Researcher: The target is a DUF4142 domain-containing protein from Pedobacter, possibly just one domain of it. The binder is a 64-residue minibinder.

Target sequence: MINLNKMMIVGATTALLFATSCSSPEREHRDKSVEEVDSTIDDTNKAKVNTADIDMDGAEKAFILSVHSQNLYVSELTNLAAKSKHAGLKSFAKKIAPSYIKLTDDIEMIAKGKGVLLERKLSDTQQKEINSIKELSSPTLDQQILQKLQSFQAAYTTLFEEAKNLSNTDLTNYAKNASTVIKAQQAETTKLINEANETGSQSTRPGEVAIK

Starting binder sequence: QDDDDDEIEFYFEIFLELLNSSDARRIREYIAMVRRALRDFRGNQENREMLRFFARRFERVLDQ

A model of the two together, with the target as the first chain:
Amino acid sequence: MINLNKMMIVGATTALLFATSCSSPEREHRDKSVEEVDSTIDDTNKAKVNTADIDMDGAEKAFILSVHSQNLYVSELTNLAAKSKHAGLKSFAKKIAPSYIKLTDDIEMIAKGKGVLLERKLSDTQQKEINSIKELSSPTLDQQILQKLQSFQAAYTTLFEEAKNLSNTDLTNYAKNASTVIKAQQAETTKLINEANETGSQSTRPGEVAIK
Amino acid sequence: QDDDDDEIEFYFEIFLELLNSSDARRIREYIAMVRRALRDFRGNQENREMLRFFARRFERVLDQ
Repeated sequence: MINLNKMMIVGATTALLFATSCSSPEREHRDKSVEEVDSTIDDTNKAKVNTADIDMDGAEKAFILSVHSQNLYVSELTNLAAKSKHAGLKSFAKKIAPSYIKLTDDIEMIAKGKGVLLERKLSDTQQKEINSIKELSSPTLDQQILQKLQSFQAAYTTLFEEAKNLSNTDLTNYAKNASTVIKAQQAETTKLINEANETGSQSTRPGEVAIK
Repeated sequence: QDDDDDEIEFYFEIFLELLNSSDARRIREYIAMVRRALRDFRGNQENREMLRFFARRFERVLDQ
């Protein structure tokens, strides 16, 4: 497997190649126009209005997009897990999958109310990861799903901390509710990871015959 | 239009990948890359604020 992500993540090279230089000059004129509007709109509110709207919209959009993308990815993990031969993982995946469907529906509803269009599409990187996991068999499949699930549940926690910096009550309430849902799942995810590790050891044990 | 969206998409894909990472070196490198891009960023203000969100999110993680 060629790990192009590692090269792209060292990113400094890739980012420098494509950076910022593409098409820059013409786009900068929009910034100047915004500044002129600030100057002409008012002696009263121009900077406050522009700053508030721009800051809230961008940060809110980034939060919404990040959470939506995470929800879609975890939903795919639960879809794979629901087909697993590992009975505990399969049962757990079926139990929690509705949570991520609801979290997705809820954030899409909030986004729609704010005029943000969301596509139900994984990022290229996420899709490649899902495709790679699909190629695996139990027990490796189960271990990878559980490790990814644990990692994403932790990442949600840090994303939801960013919601505290947003003034949008719908998003802060969403984050509170989602945090409660996901925290309730983390203990079972950890338990299943520990069981998978122990089963690996124990599979050499007793088949009773395995005296050897 | 597409140039601005492509640039944001590039940083967003890396952002998503790092969300589930504990690799502080990669996170610091990402922050530096995004902050450098912000200094020279010529796209619309919404995309500038998205880049700012990406950097701040990880700066807070490194703080605690």

Where does it sit?

Modeller: On a mostly helical surface. The binder's first helix lies against target Leu65, Ser66, Ser69, Gln70, Ser151 and Phe152. Its third helix covers target Gly58 to Phe63 and reaches Thr158 and Glu162. Every structure and outcome here is a computed prediction, with no experimental measurement behind it.

Researcher: Taking that binder as the reference, what does p.Asn44Thr do?

Modeller: Predicted affinity is much higher. Asn44, in a binder loop, only grazes target Arg30, and threonine makes no lasting contact. The binder settles differently, but the contacts don't explain the gain. This mutant becomes the reference.

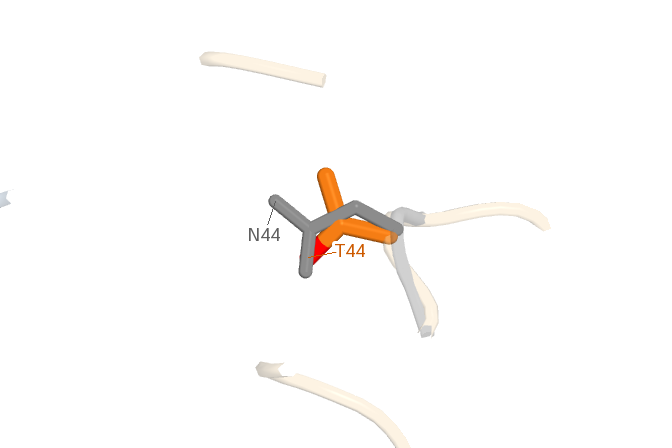
Binder mutation p.Asn44Thr, with the old side chain gray and the new one orange; target residues, blue in close-ups, are too distant to appear here. In every panel, a dashed line is a polar contact in that particular model; the description keeps to bonds found in a majority of the models.

Researcher: And p.Glu13Tyr, in the first helix?

Modeller: It gives far lower predicted affinity. Glu13 has no persistent partner on the target, and the tyrosine mutant cannot be placed with confidence, so there are no reliable new contacts to interpret. Glutamate stays.

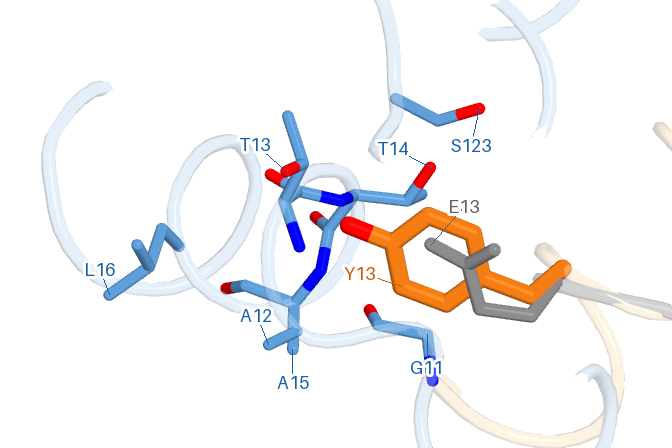
Binder mutation p.Glu13Tyr on the reference pose, near target residues Gly11 to Leu16 and Ser123.

Researcher: What about p.Glu49Tyr, in the third helix?

Modeller: Predicted affinity is lower. Glu49 rests on target Gly58 and hydrogen-bonds to its backbone, though it lies near the like charge of target Asp57. Tyrosine still meets Gly58, but the hydrogen bond goes and the binder moves. The ring may be too bulky so close to the target's backbone. It is not kept.

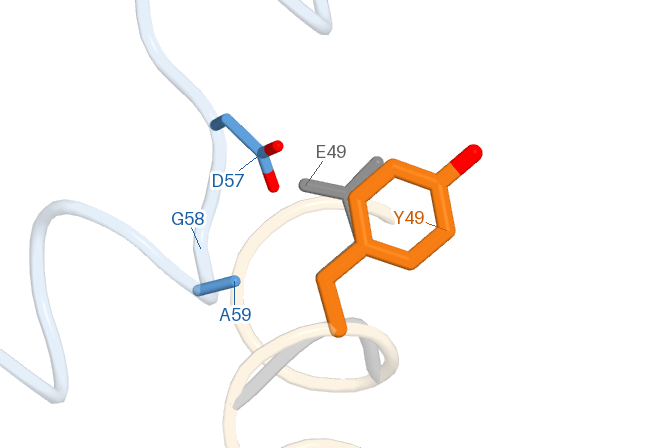
Binder mutation p.Glu49Tyr with target Asp57, Gly58 and Ala59.

Researcher: How does p.Glu13Gln fare?

Modeller: This mutant has lower predicted affinity and is set aside. Glutamine brushes target Ser123, where glutamate had no regular contact, while the binder shifts and its Arg57 stops packing against target Thr158. Both replacements at position 13 remove a negative charge, so that charge may matter, though no contact shows why.

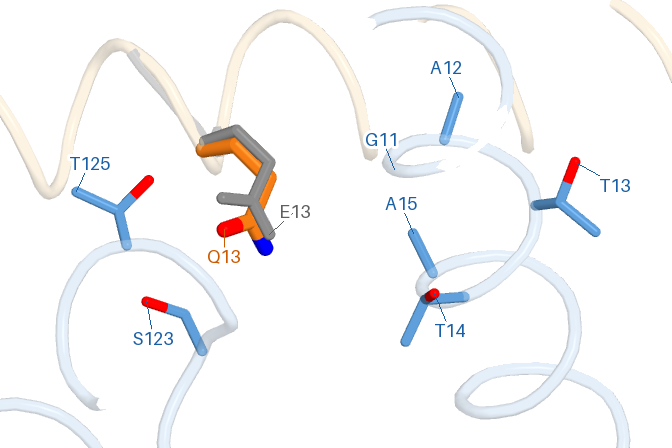
Binder mutation p.Glu13Gln near target residues Gly11 to Ala15, Ser123 and Thr125.

Researcher: What happens with p.Leu16Gly and p.Met33Arg together?

Modeller: Predicted affinity is much lower. Leu16, in the first helix, lies against target Ser69, whereas glycine only skims target Gln70. Position 33, in the second helix, holds no contact either way. The binder repositions, and its Glu17 gains a hydrogen bond to target Thr125. Glycine could cost packing and helix stability, or arginine could disturb the fold, and the pair cannot separate these. Neither is retained.

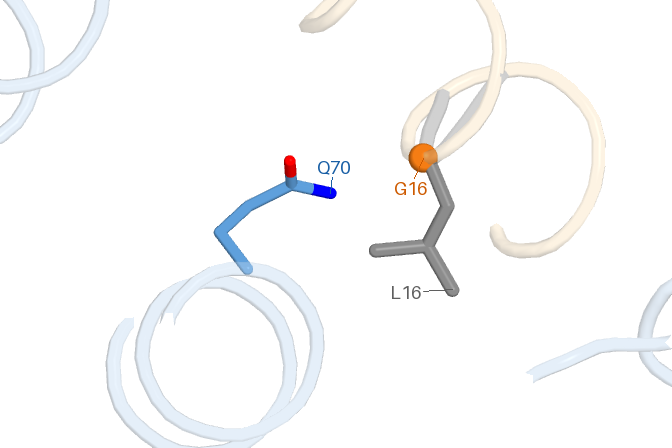
Binder mutation p.Leu16Gly with target Gln70.

Researcher: And p.Glu49Gly?

Modeller: Here predicted affinity is far higher. Glycine gives up the hydrogen bond to target Gly58 and lightly touches target Asp55, Gly58 and Ala59. The binder reseats, bringing its Gln45 against target Ile54 and its Phe54 against target Ala62. Tyrosine also removes the charge near target Asp57, yet does worse, so I infer that small size matters, letting the helix nestle in. This is the new reference.

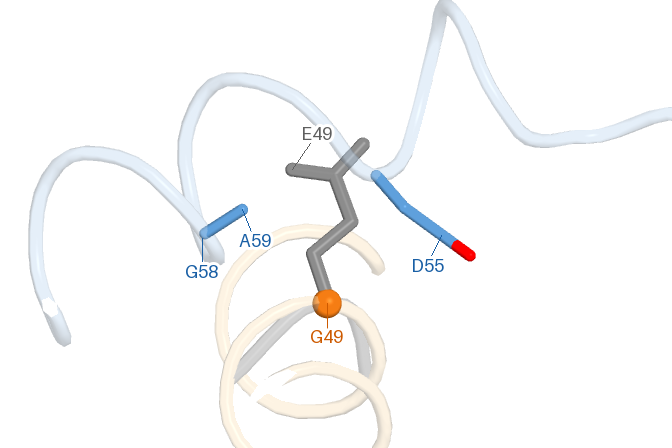
Binder mutation p.Glu49Gly with target Asp55, Gly58 and Ala59.

Researcher: What comes of p.Gln1Ser with p.Leu16Lys?

Modeller: The pair has higher predicted affinity. Position 1, at the binder's tip, engages nothing consistently before or after. Lysine's long hydrocarbon stem lies against target Ser69, as leucine did. In the adjusted pose, binder Phe15 meets target Ser66, binder Asn20 hydrogen-bonds to target Ser151, and binder Arg57 reaches target Leu159, while binder Arg60 loses its packing with target Glu162. Neither mutation can take sole credit, and both join the reference.

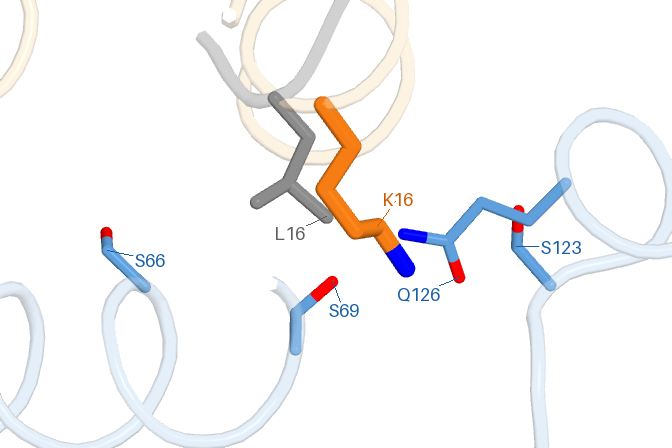
Binder mutation p.Leu16Lys with target Ser66, Ser69, Ser123 and Gln126.

Researcher: What about p.Arg57Val, in the third helix?

Modeller: Predicted affinity is higher. Arginine hydrogen-bonds to target Thr158 and the backbone of target Ala155, and leans on target Leu159 and Glu162. Valine keeps only the packing. As the binder moves, its Leu19 gains target Ala155 and Leu159, and its Asn20 leaves target Ser151 to hydrogen-bond with target Gln70. Binder Phe15 comes away from target Ser66. A compact nonpolar side chain plausibly leaves room for Leu19 to share this hydrophobic patch. Valine is carried forward.

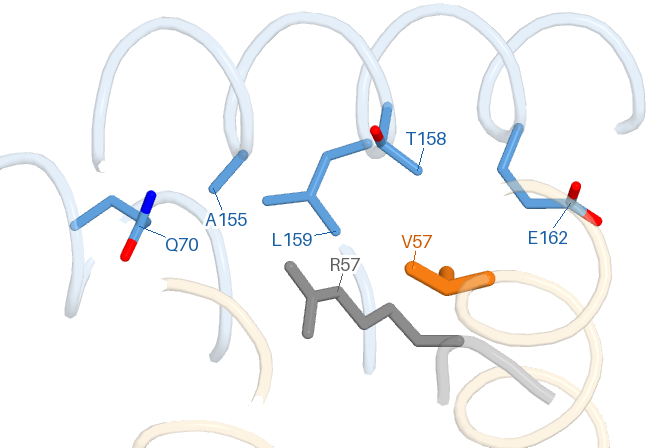
Binder mutation p.Arg57Val with target Gln70, Ala155, Thr158, Leu159 and Glu162.

Researcher: And p.Arg42Pro, in the loop before the third helix?

Modeller: Predicted affinity is about the same. Arginine rests against target Asn5, and proline loses that contact as the pose changes, which suggests it contributes little. The reference keeps arginine.

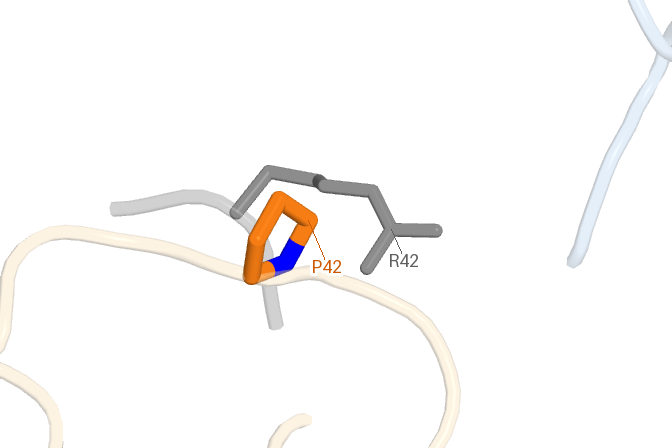
Binder mutation p.Arg42Pro, with no target residue near enough to draw.

Researcher: What does p.Asp3Ala do?

Modeller: It leaves predicted affinity essentially unchanged. Asp3, early in the first helix, only brushes target Lys6, and alanine has no stable contact. The binder shifts and its Arg52 meets target Asp55, with no evident net benefit. The reference stands.

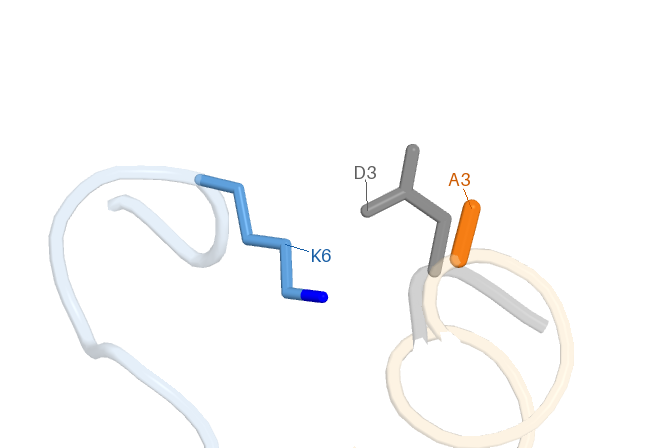
Binder mutation p.Asp3Ala with target Lys6.

Researcher: How about p.Gly43Leu with p.Glu59Gln?

Modeller: There is no clear change in predicted affinity. Neither loop position 43 nor position 59 in the third helix holds on to the target, before or after. The pose moves, but the pair seems merely tolerated and is not adopted.

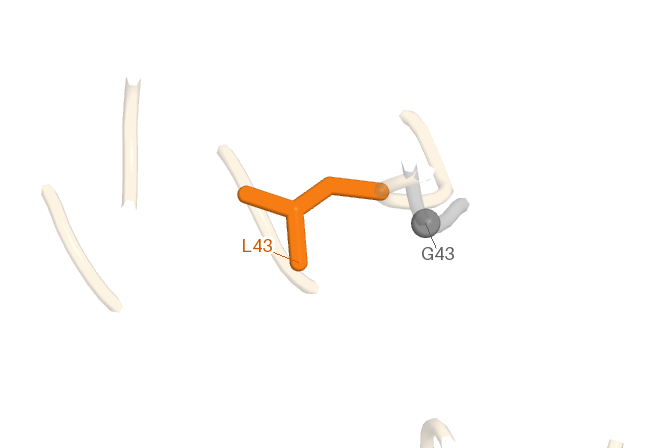
Binder mutation p.Gly43Leu, with no target residue within drawing range.

Researcher: And p.Gln45Arg, near the start of the third helix?

Modeller: Predicted affinity stays roughly level. Both side chains lie against target Ile54, despite some movement of the binder. Their hydrocarbon stems probably serve alike, with the charge adding little. Glutamine remains.

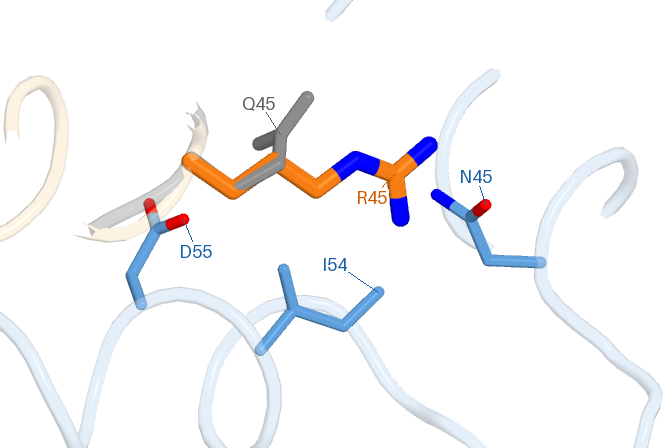
Binder mutation p.Gln45Arg with target Asn45, Ile54 and Asp55.

Researcher: What happens with p.Phe12His and p.Gly43Leu?

Modeller: Predicted affinity comes out lower. Phe12, in the first helix, covers target Leu65 and Ser66. Histidine keeps Leu65 and hydrogen-bonds to Ser66, and binder Phe15 reaches target Leu159 in the altered pose. Position 43 still has no partner. Since Leu43 is tolerated alongside Gln59, histidine is the likelier cause, perhaps being too polar for Leu65, but it is not tested alone. Both are dropped.

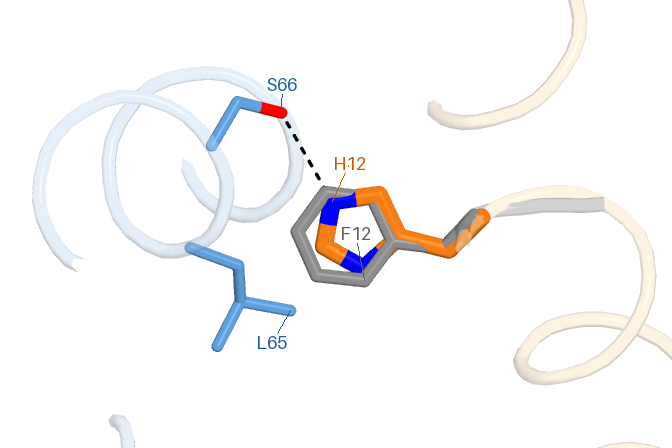
Binder mutation p.Phe12His with target Leu65 and Ser66.

Researcher: What about p.Ile14Gln with p.Lys16Leu?

Modeller: Predicted affinity is much as before. Position 14, in the first helix, has no lasting target contact with either residue. In the current reference, Lys16 only grazes target Ser69, Ser123 and Gln126. Leucine sits more firmly on Ser69 as the binder adjusts, but the pair brings no advantage and is not kept.

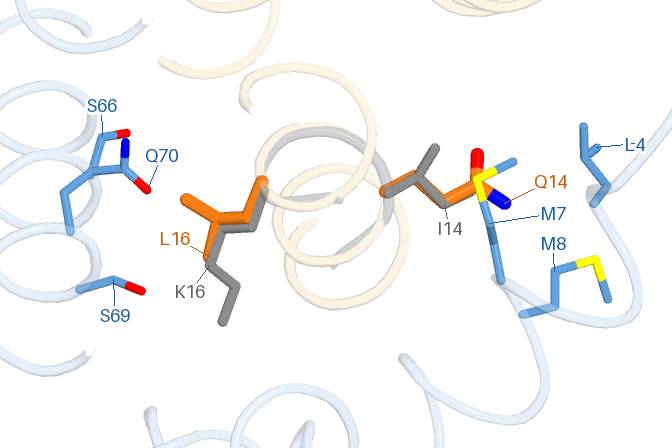
Binder mutations p.Lys16Leu and p.Ile14Gln with target Leu4, Met7, Met8, Ser66, Ser69 and Gln70.

Researcher: And p.Lys16Leu with p.Gln45Arg?

Modeller: The predicted affinity is comparable, so the reference holds. The pose changes, leucine again replaces lysine's glancing contacts with packing against target Ser69, and arginine meets target Ile54 as glutamine does. Since p.Gln45Arg alone makes little difference, leucine and lysine appear interchangeable at position 16 in this background.

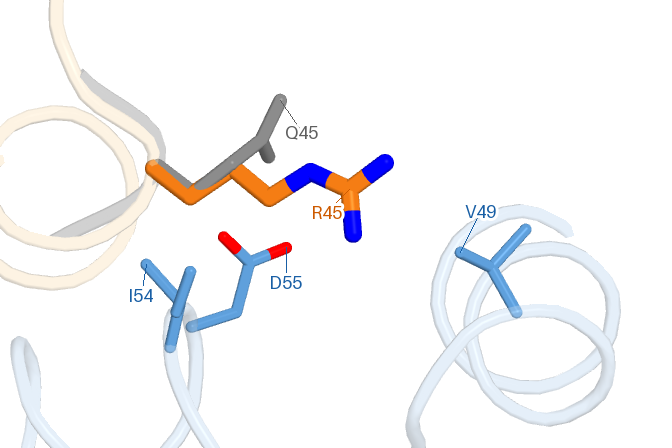
Binder mutation p.Gln45Arg with target Val49, Ile54 and Asp55.

Researcher: Which design is best overall?

Modeller: The one carrying p.Gln1Ser, p.Leu16Lys, p.Asn44Thr, p.Glu49Gly and p.Arg57Val. Its predicted affinity is far higher than the starting binder's, and its interface is modelled with confidence.

Final binder sequence: SDDDDDEIEFYFEIFKELLNSSDARRIREYIAMVRRALRDFRGTQENRGMLRFFARVFERVLDQ

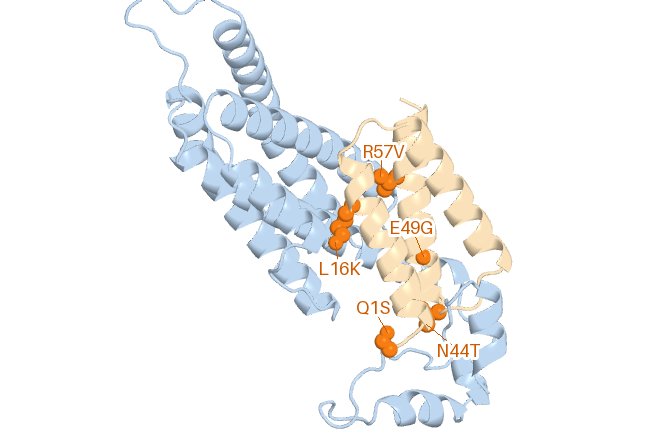
The whole final complex, with the target pale blue, the binder pale orange and side chains that differ from the start as orange spheres.

Researcher: So what does this target want from a binder?

Modeller: The predictions favor two helices presenting a nonpolar core. Binder Phe12 covers target Leu65 and Ser66, while binder Met50, Phe53 and Phe54 gather around target Ala62. Binder Leu19, Phe53 and Val57 share target Leu159, and binder Val61 meets target Thr158.

Polar residues border that core. Binder Asn20 hydrogen-bonds to target Gln70, and salt bridges join binder Glu46 to target Lys61, binder Arg48 to target Asp55, and binder Arg56 and Arg60 to target Glu162. Most of these core and border positions are never mutated, so their importance is inferred from the model.

Among the binder positions that are varied, the predictions favor glycine at 49, compact valine at 57, and leucine or lysine at 16. They also prefer threonine at 44 and glutamate at 13, for reasons the contacts leave open. They argue against a bulky ring at 49, tyrosine or glutamine at 13 and, less certainly, histidine at 12 or glycine at 16.